Substitutions in a helical minibinder against a bacterial GIY-YIG domain-containing protein

The starting design is a 63-residue minibinder that lays two helices against a bacterial GIY-YIG domain-containing protein. Every structure and binding effect described here is computed, and none has been measured.

Target sequence: MNIKNREKEIEEIVNGVFKIIDKDNIDEIKYDVISRGCPHEPKGLPKNKMGIYMFIYGDRFLKIGRVGNKSNARFVSQHYNPNSSKSNLAKSILKDEDMKDFNLDEKSVGKWIKDECFRIDILVDDSLGIRALSVIESILQYKYKPIYEGFKSQR

Starting binder sequence: NKEEEELEKKQFKEFLKEIPKFFEKIWKRNGDGDEEEQDKEFRKFAEKKFDKDDKELEEFRKQ

Here is the predicted structure of the unmutated complex.
Amino acid sequence: MNIKNREKEIEEIVNGVFKIIDKDNIDEIKYDVISRGCPHEPKGLPKNKMGIYMFIYGDRFLKIGRVGNKSNARFVSQHYNPNSSKSNLAKSILKDEDMKDFNLDEKSVGKWIKDECFRIDILVDDSLGIRALSVIESILQYKYKPIYEGFKSQR
Amino acid sequence: NKEEEELEKKQFKEFLKEIPKFFEKIWKRNGDGDEEEQDKEFRKFAEKKFDKDDKELEEFRKQ
Repeated sequence: MNIKNREKEIEEIVNGVFKIIDKDNIDEIKYDVISRGCPHEPKGLPKNKMGIYMFIYGDRFLKIGRVGNKSNARFVSQHYNPNSSKSNLAKSILKDEDMKDFNLDEKSVGKWIKDECFRIDILVDDSLGIRALSVIESILQYKYKPIYEGFKSQR
Repeated sequence: NKEEEELEKKQFKEFLKEIPKFFEKIWKRNGDGDEEEQDKEFRKFAEKKFDKDDKELEEFRKQ
């Protein structure tokens, strides 16, 4: 996987969305595309920021989602613990028959995600609003077709 | 497969063009509406587009 080309591609998408949604403030909109790496450690949401998270294994995106500024637990912890929420990355991996050969369980899956998956975060100012965040999320989901939380034909 | 990749690129470009049109419709409605309701409407729009484009790719692969 060429990480720098992917980061550049994501930045182009985000900039394109800003032109679509809010043309009056395009030069003042602040965002950061942050590669957490692989292995990775999640980092908390800064104050007054919303986030998009992206998990990648090999050449395949596993999951892409969003969080508002008050959803820090989903951003930093829920995806690594299958029992933390109704829907999270760890739970999806444990249910996926294509992942059975890794012999993962509830105790090992969180560490496996950190050790084996690449993570990219996009931090965006709250002022942009939830509609713009959803547009960014949807375009990334359309382009990268993550295995979990994708559309029906993307399993 | 180059032909499949070109179809995917065409589909993505069309999706990107439809987004500003979707929001132009929203902005022309009376009142601003609820941001959460508009968010829900956009997500439904995106899901329908994804499903339609995936079916088109499936039909292409059967040729």

The binder's first helix presents F12, F15, L16, I19, P20 and F23 to a nonpolar surface formed by target I20, I21, V135, I139 and Y142. The second helix makes a more mixed set of contacts. Binder E35, Q38, D39 and R43 form hydrogen bonds or salt bridges around target R66, I130, R131, S134 and E137, while F42 covers target V135 and its neighbors. Farther along, binder E47, F50, D53 and D54 meet target Y142 and the loop carrying F151 and S153. Each trial modifies the best design so far, called the incumbent, and is compared with it.

Trial 1. Introduced into the binder, D51E gives a predicted affinity that is essentially conserved. D51, on the second helix, only grazes target F151 and K152, and the longer glutamate grazes S153 instead. The charge is the same and neither side chain engages firmly, which probably explains the indifference. The starting design remains the incumbent.

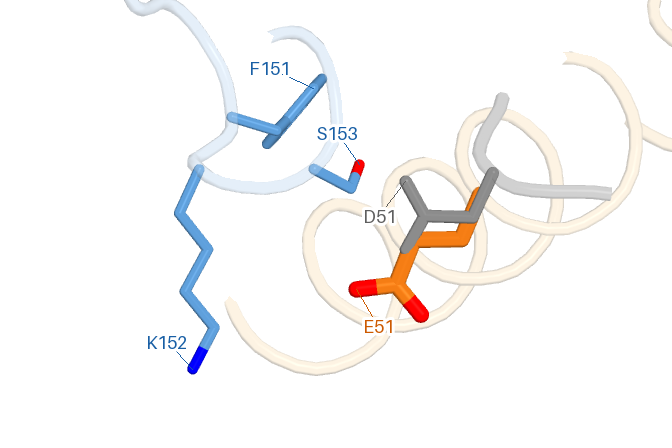
D51E beside target F151, K152 and S153, with the old side chain in gray, the new one in orange and target residues in blue. The close-ups each come from a single predicted structure, whose polar contacts are dashed; the text counts only contacts that most of the models share.

Trial 2. Benchmarked against the incumbent, the F23R, A46E and E47K variant ranks far lower for predicted binding. Binder F23 had rested on target I21 and V135, A46 had lain near S138 and F151, and E47 against F151. The variant cannot be placed reliably, so its contacts are unknown. Putting charges where F23 and A46 face largely nonpolar surface is a plausible cause, though the three effects cannot be separated.

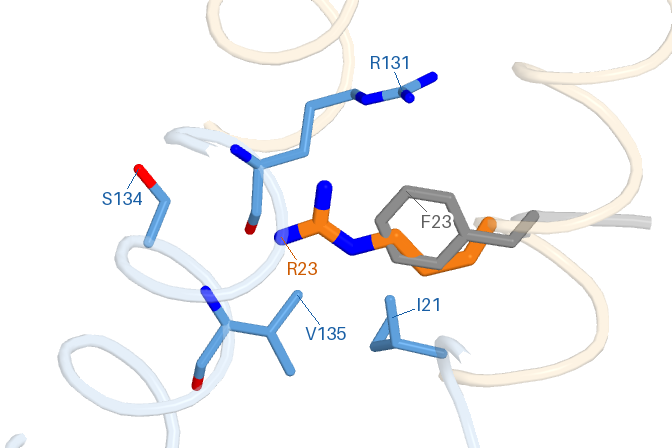
F23R near target I21, R131, S134 and V135, with the variant laid onto the earlier design's pose.

Trial 3. Computed for F12M, L16A and Q38M: much weaker binding to the target. In the incumbent, F12 covers target I139, Y142 and K143, L16 adds to the cover on I139, and Q38 hydrogen-bonds to R131. No dependable pose emerges for the variant. The set removes an aromatic ring, shortens its nonpolar neighbor and gives up a polar amide, any of which could contribute.

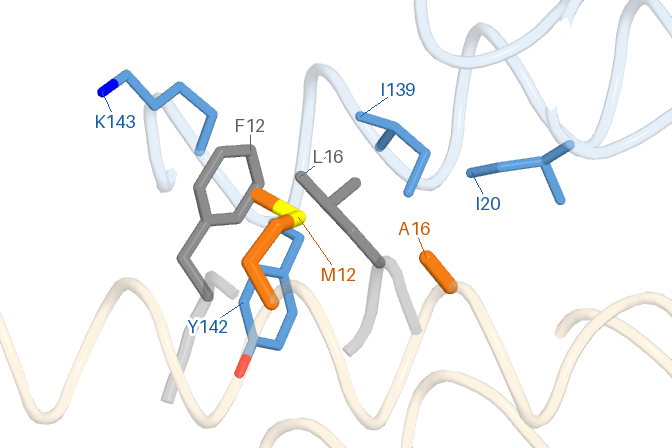
F12M and L16A with target I20, I139, Y142 and K143.

Trial 4. The predicted verdict on F12E, E47L and F50Y is greatly reduced binding. Binder F12 and F50 had both touched target Y142, with F50 and E47 also meeting F151. The variant's position on the target is uncertain. A carboxylate in place of F12 seems poorly suited to target I139, but the leucine and the added tyrosine hydroxyl may share responsibility.

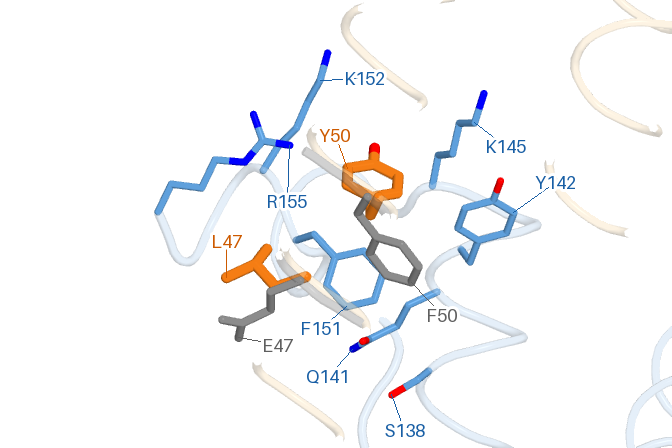
F50Y and E47L among target residues including Q141, Y142, K145 and F151.

Trial 5. Relative to the incumbent, D54Q is predicted to favor complex formation. D54, on the second helix, had hydrogen-bonded to target S153, whereas the longer, neutral glutamine bonds to K145. Binder F50 also trades contact with target Q141 for K145, and E35 gains a hydrogen bond to the backbone of target R131. The extra reach may let the helix settle more comfortably. D54Q is carried forward.

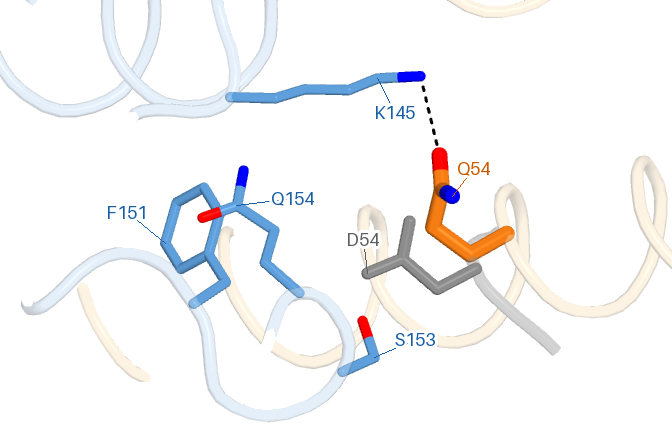
D54Q with target K145, F151, S153 and Q154.

Trial 6. Together, L16V, F23K and F42L give a predicted affinity that is compromised. V16 loses the leucine's contact with target I139, and K23 merely brushes I20 and I21, where F23 had lain against R131 and V135. L42 keeps target V135 and exchanges S138 for S134. Binder W27 moves onto target R131 and V135, but I19 leaves I139 and E35 loses its bonds to the target backbone. Thinner nonpolar cover from the first helix is a likely contributor.

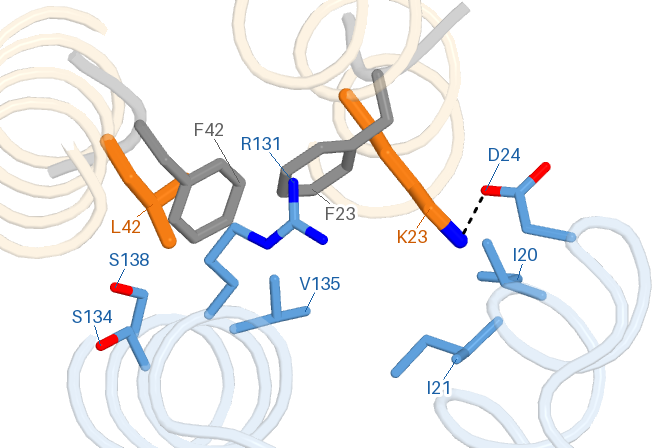
F42L and F23K near target I20, I21, R131, S134, V135 and S138.

Trial 7. Set against the incumbent, the D39Q, E47R and D51A variant ranks lower for predicted binding. Q39 hydrogen-bonds to target R66 and S134 but cannot keep the aspartate's salt bridge with R66. R47 leaves target F151 for a salt bridge and backbone hydrogen bond with E149, and position 51 makes no lasting contact in either form. The new contacts do not add up to a gain, perhaps because the charge pairing at R66 is worth more.

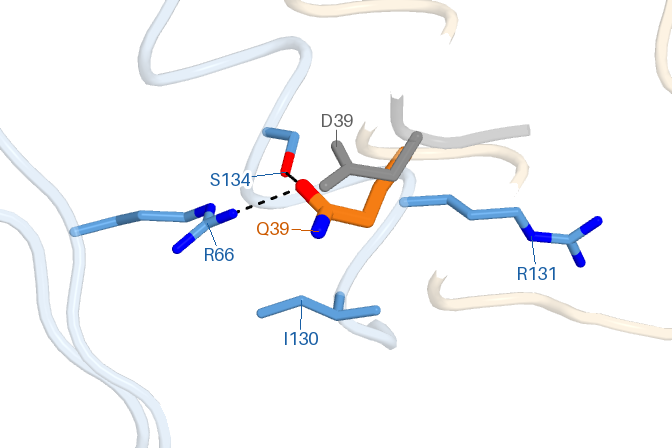
D39Q with target R66, I130, R131 and S134.

Trial 8. Computed for D51E, now in the design carrying Q54: essentially unaltered binding to the target. The aspartate has no stable partner, and the glutamate only skims target S153. As in trial 1, the position appears too peripheral for a small change in length to matter, and the substitution is not kept.

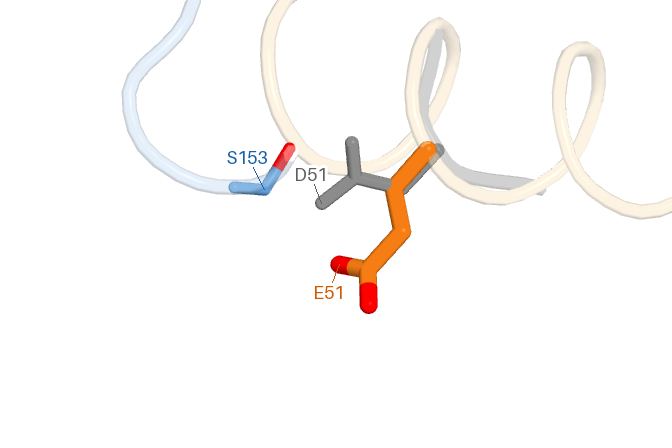
D51E beside target S153.

Trial 9. The predicted verdict on P20A, W27F and E47R is improved binding. A20 keeps the proline's contact with target I20, R47 lies against F151 as the glutamate did, and loop position 27 stays off the target. Binder F23 regains target I21 and the backbone of Q11 bonds to Y142, while E35 loses its bond to the R131 backbone. The substituted residues' contacts do not explain the gain. Replacing a proline may regularize the first helix, but that effect is not isolated. All three substitutions enter the incumbent.

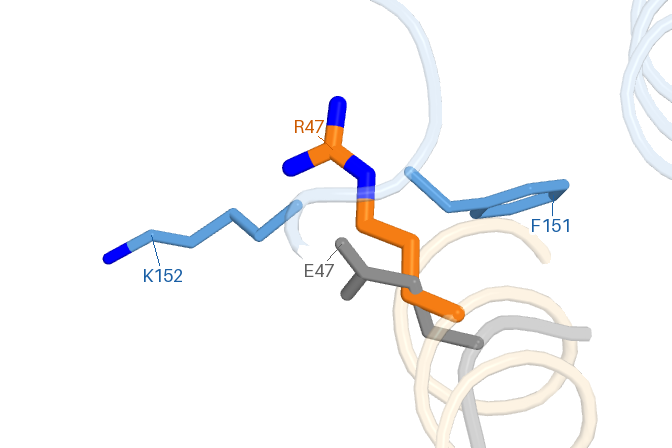
E47R with target F151 and K152.

Trial 10. Relative to the incumbent, F50E is predicted to disfavor complex formation. The phenylalanine spans target Y142, K145 and F151, while the glutamate retains only Y142. Binder E8 and Q54 also lose their hold on target K145. This single substitution suggests that the space between the two target rings prefers a nonpolar side chain, even with a lysine nearby.

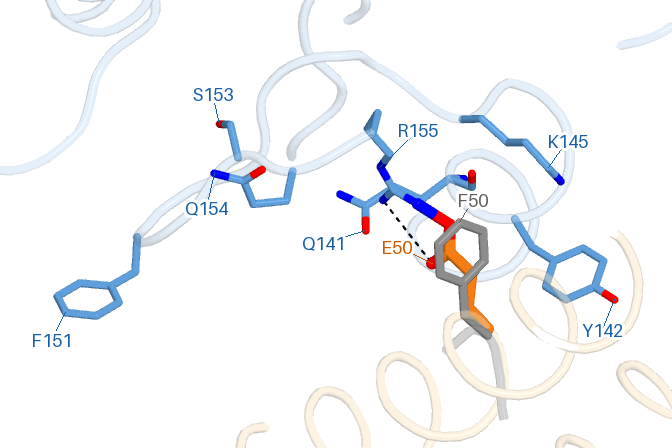
F50E among target residues including Y142, K145 and F151.

Trial 11. Introduced together, E35D, D39R and F42E give a predicted affinity that is severely compromised. E35 had bonded to the backbone of target I130, D39 had paired with R66, and F42 had covered S134, V135 and S138. The modelling finds no convincing arrangement for the variant. Each change is a plausible liability: a shorter reach at 35, a positive charge facing target R66, and a carboxylate over target V135.

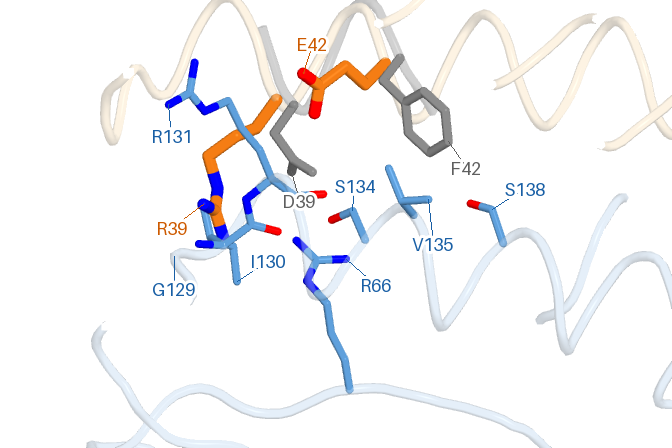
D39R and F42E near target R66, I130, R131, S134, V135 and S138, with the variant laid onto the earlier design's pose.

Trial 12. Benchmarked against the incumbent, the F15S variant ranks far lower for predicted binding. F15, on the first helix, rests on target I139 and Y142, and with serine there the binder has no well-defined placement. Because this is the only change, it points to F15 as an anchor whose broad nonpolar face a small hydroxyl side chain cannot replace.

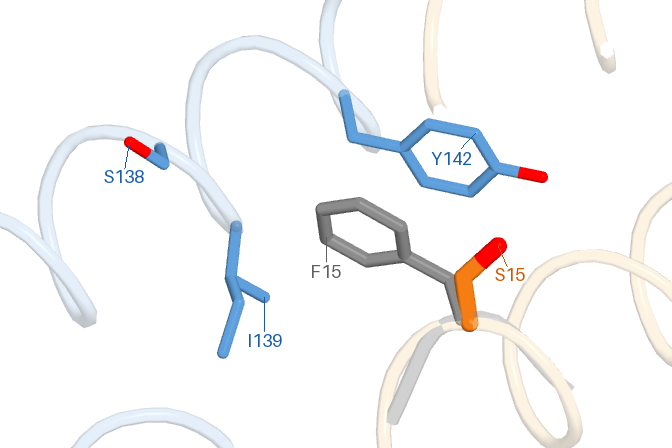
F15S with target S138, I139 and Y142.

Trial 13. Computed for I19V: about the same binding to the target. The isoleucine touches target I139, and the valine touches V135 instead. Both are branched and nonpolar, and the smaller one still finds a partner on the same target helix, which may be why the swap is tolerated. The incumbent keeps I19.

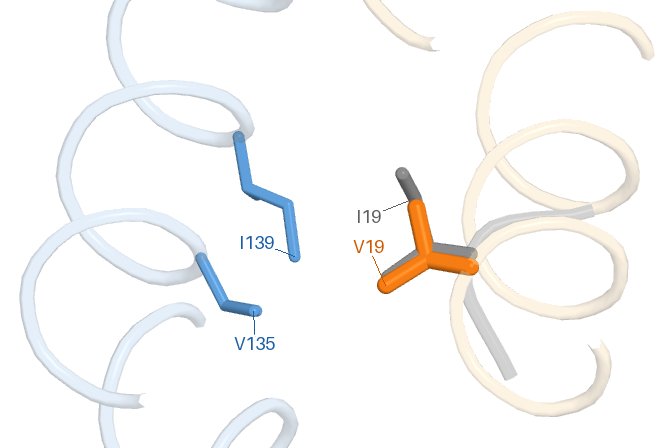
I19V with target V135 and I139.

Trial 14. The predicted verdict on E35V, F42A and A46M is sharply reduced binding. V35 cannot make the glutamate's hydrogen bond to the backbone of target I130, and has only glancing contact with I130 and R131. A42 withdraws from target S134 and V135 and scarcely reaches S138. M46 adds S138 to its contact with F151, apparently too little to compensate. Binder E8, Q11 and F23 also lose contacts, suggesting that the disturbance spreads to the first helix.

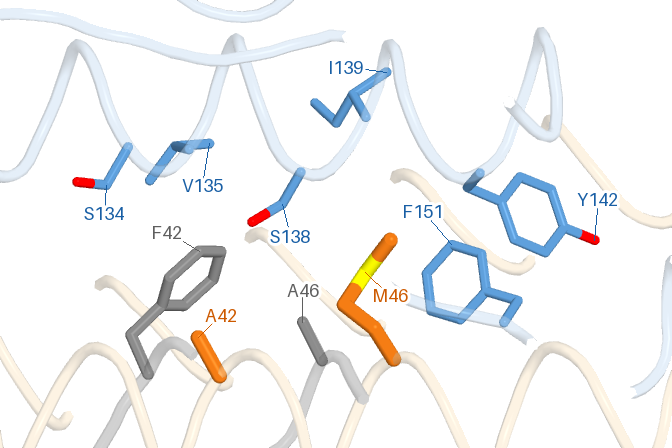
A46M and F42A near target S134, V135, S138 and F151.

Trial 15. Relative to the incumbent, F12W, R43Q and Q54Y together are predicted to disfavor complex formation. W12 keeps the phenylalanine's contacts and adds target I13. Q43, however, gives up the arginine's salt bridge with target E137, and Y54 finds no steady partner where the glutamine had bonded to K145. Binder F23 also slips off target V135. The lost polar contacts may outweigh the larger ring, whose own effect remains unknown.

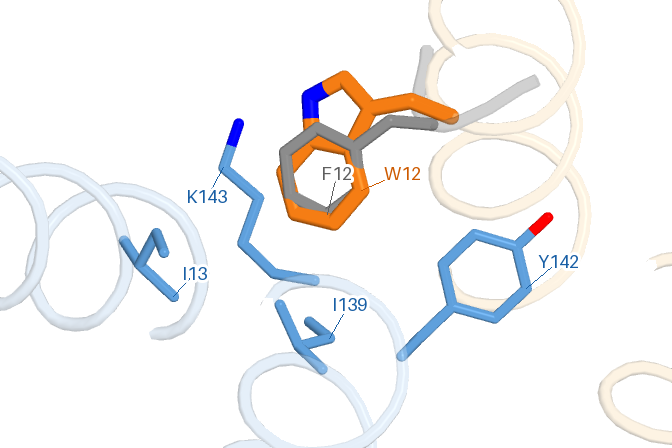
F12W with target I13, I139, Y142 and K143.

Trial 16. Introduced into the binder, F42L, F50M and D53Q give a predicted affinity that is improved. L42 keeps target S134 and V135 but releases S138, and M50 keeps Y142 and F151 but releases K145. Q53 preserves the aspartate's hydrogen bond to Y142. The pose shifts, bringing binder F15 onto target S138 and F23 onto R131 and A132, while the salt bridge from E8 to target K145 is among the contacts lost. Smaller but still nonpolar side chains may permit this reseating. F42L also appeared in trial 6, so it is no guarantee of a gain. All three are carried forward.

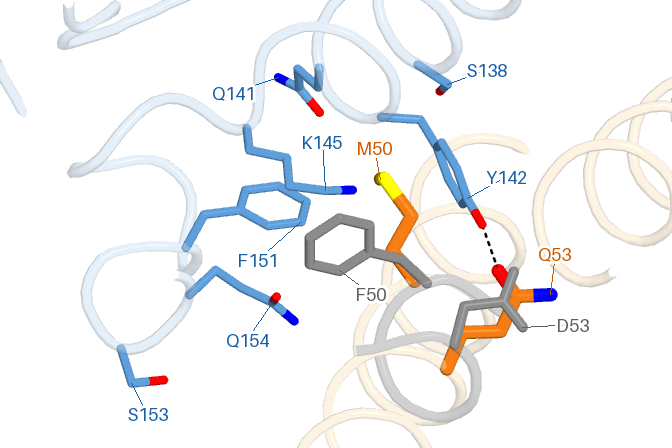
F50M and D53Q among target residues including Y142, K145 and F151.

Trial 17. Measured by prediction against the incumbent, the F23V, R43H and F60L variant ranks far lower for binding. V23 retains target R131 and V135 but no longer reaches I21 or A132. H43 hydrogen-bonds to target Q141 in place of the salt bridge with E137, and position 60 stays clear of the interface. The pose moves, and although binder E24 gains a salt bridge with target R131, E35 loses its bond to the I130 backbone. Both the smaller residue at 23 and the lost charge pair at 43 could be responsible.

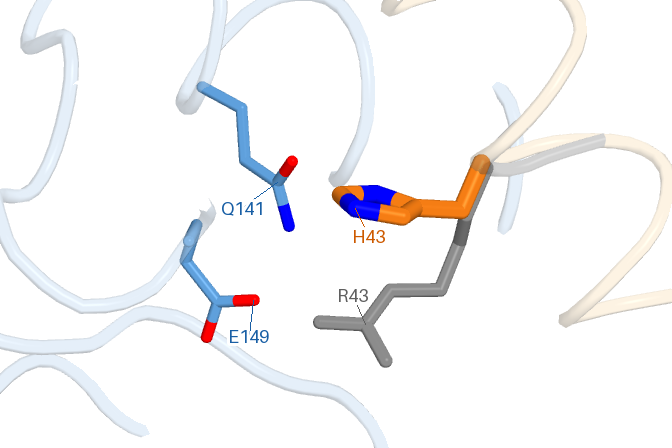
R43H with target Q141 and E149, with the old binder laid onto the new pose.

Trial 18. Computed for F15V: much weaker binding to the target. F15 now spans target S138, I139 and Y142, and the valine variant yields no trustworthy pose. Taken with F15S, this implies that nonpolar character alone is insufficient here and that the ring's size or shape matters.

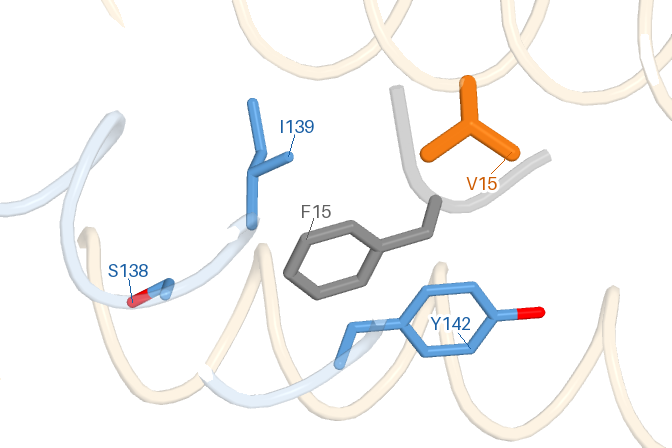
F15V with target S138, I139 and Y142.

The best design overall comes from trial 16 and carries P20A, W27F, F42L, E47R, F50M, D53Q and D54Q. Its predicted binding ranks far above that of the starting design, and its interface is modelled with confidence.

Final binder sequence: NKEEEELEKKQFKEFLKEIAKFFEKIFKRNGDGDEEEQDKELRKFARKKMDKQQKELEEFRKQ

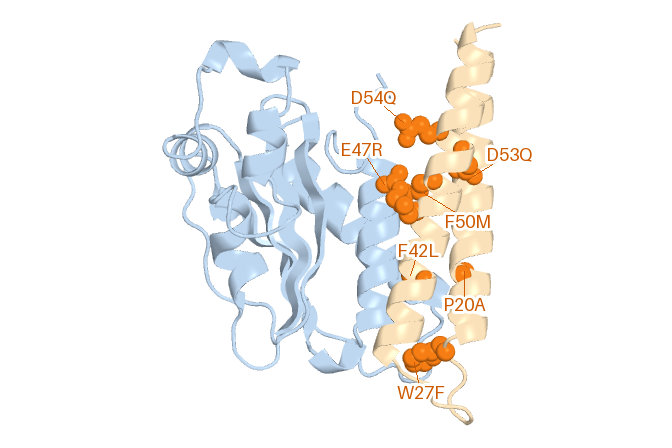
The whole final complex, with the target in pale blue, the binder in pale orange and the side chains that differ from the start as orange spheres.

The predictions favor a binder that covers target V135, I139 and Y142 with large nonpolar side chains. The clearest case is binder F15, where serine and valine each fail as single substitutions. F12, L16 and F23 also look worth keeping, though they were changed only in combinations, and position 19 accepts isoleucine or valine. On the second helix, leucine at 42 and methionine at 50 suit the final pose, with M50 touching both target Y142 and F151.

Around this core, the predictions favor matched polar partners: binder E35 for target R131 and the I130 backbone, D39 for R66 and S134, and R43 for E137. That evidence also comes from combined substitutions. Glutamine at 54 is the only gain isolated on its own, and in the final model it bonds to target S153 and the G150 backbone, while binder R47 bonds to the E149 backbone and Q53 to Y142. Position 51 is indifferent between aspartate and glutamate. The changes to avoid, as far as the predictions go, are shrinking F15, placing charges at nonpolar positions such as 12, 23, 42 and 50, and giving up the charge pairs with target R66 and E137.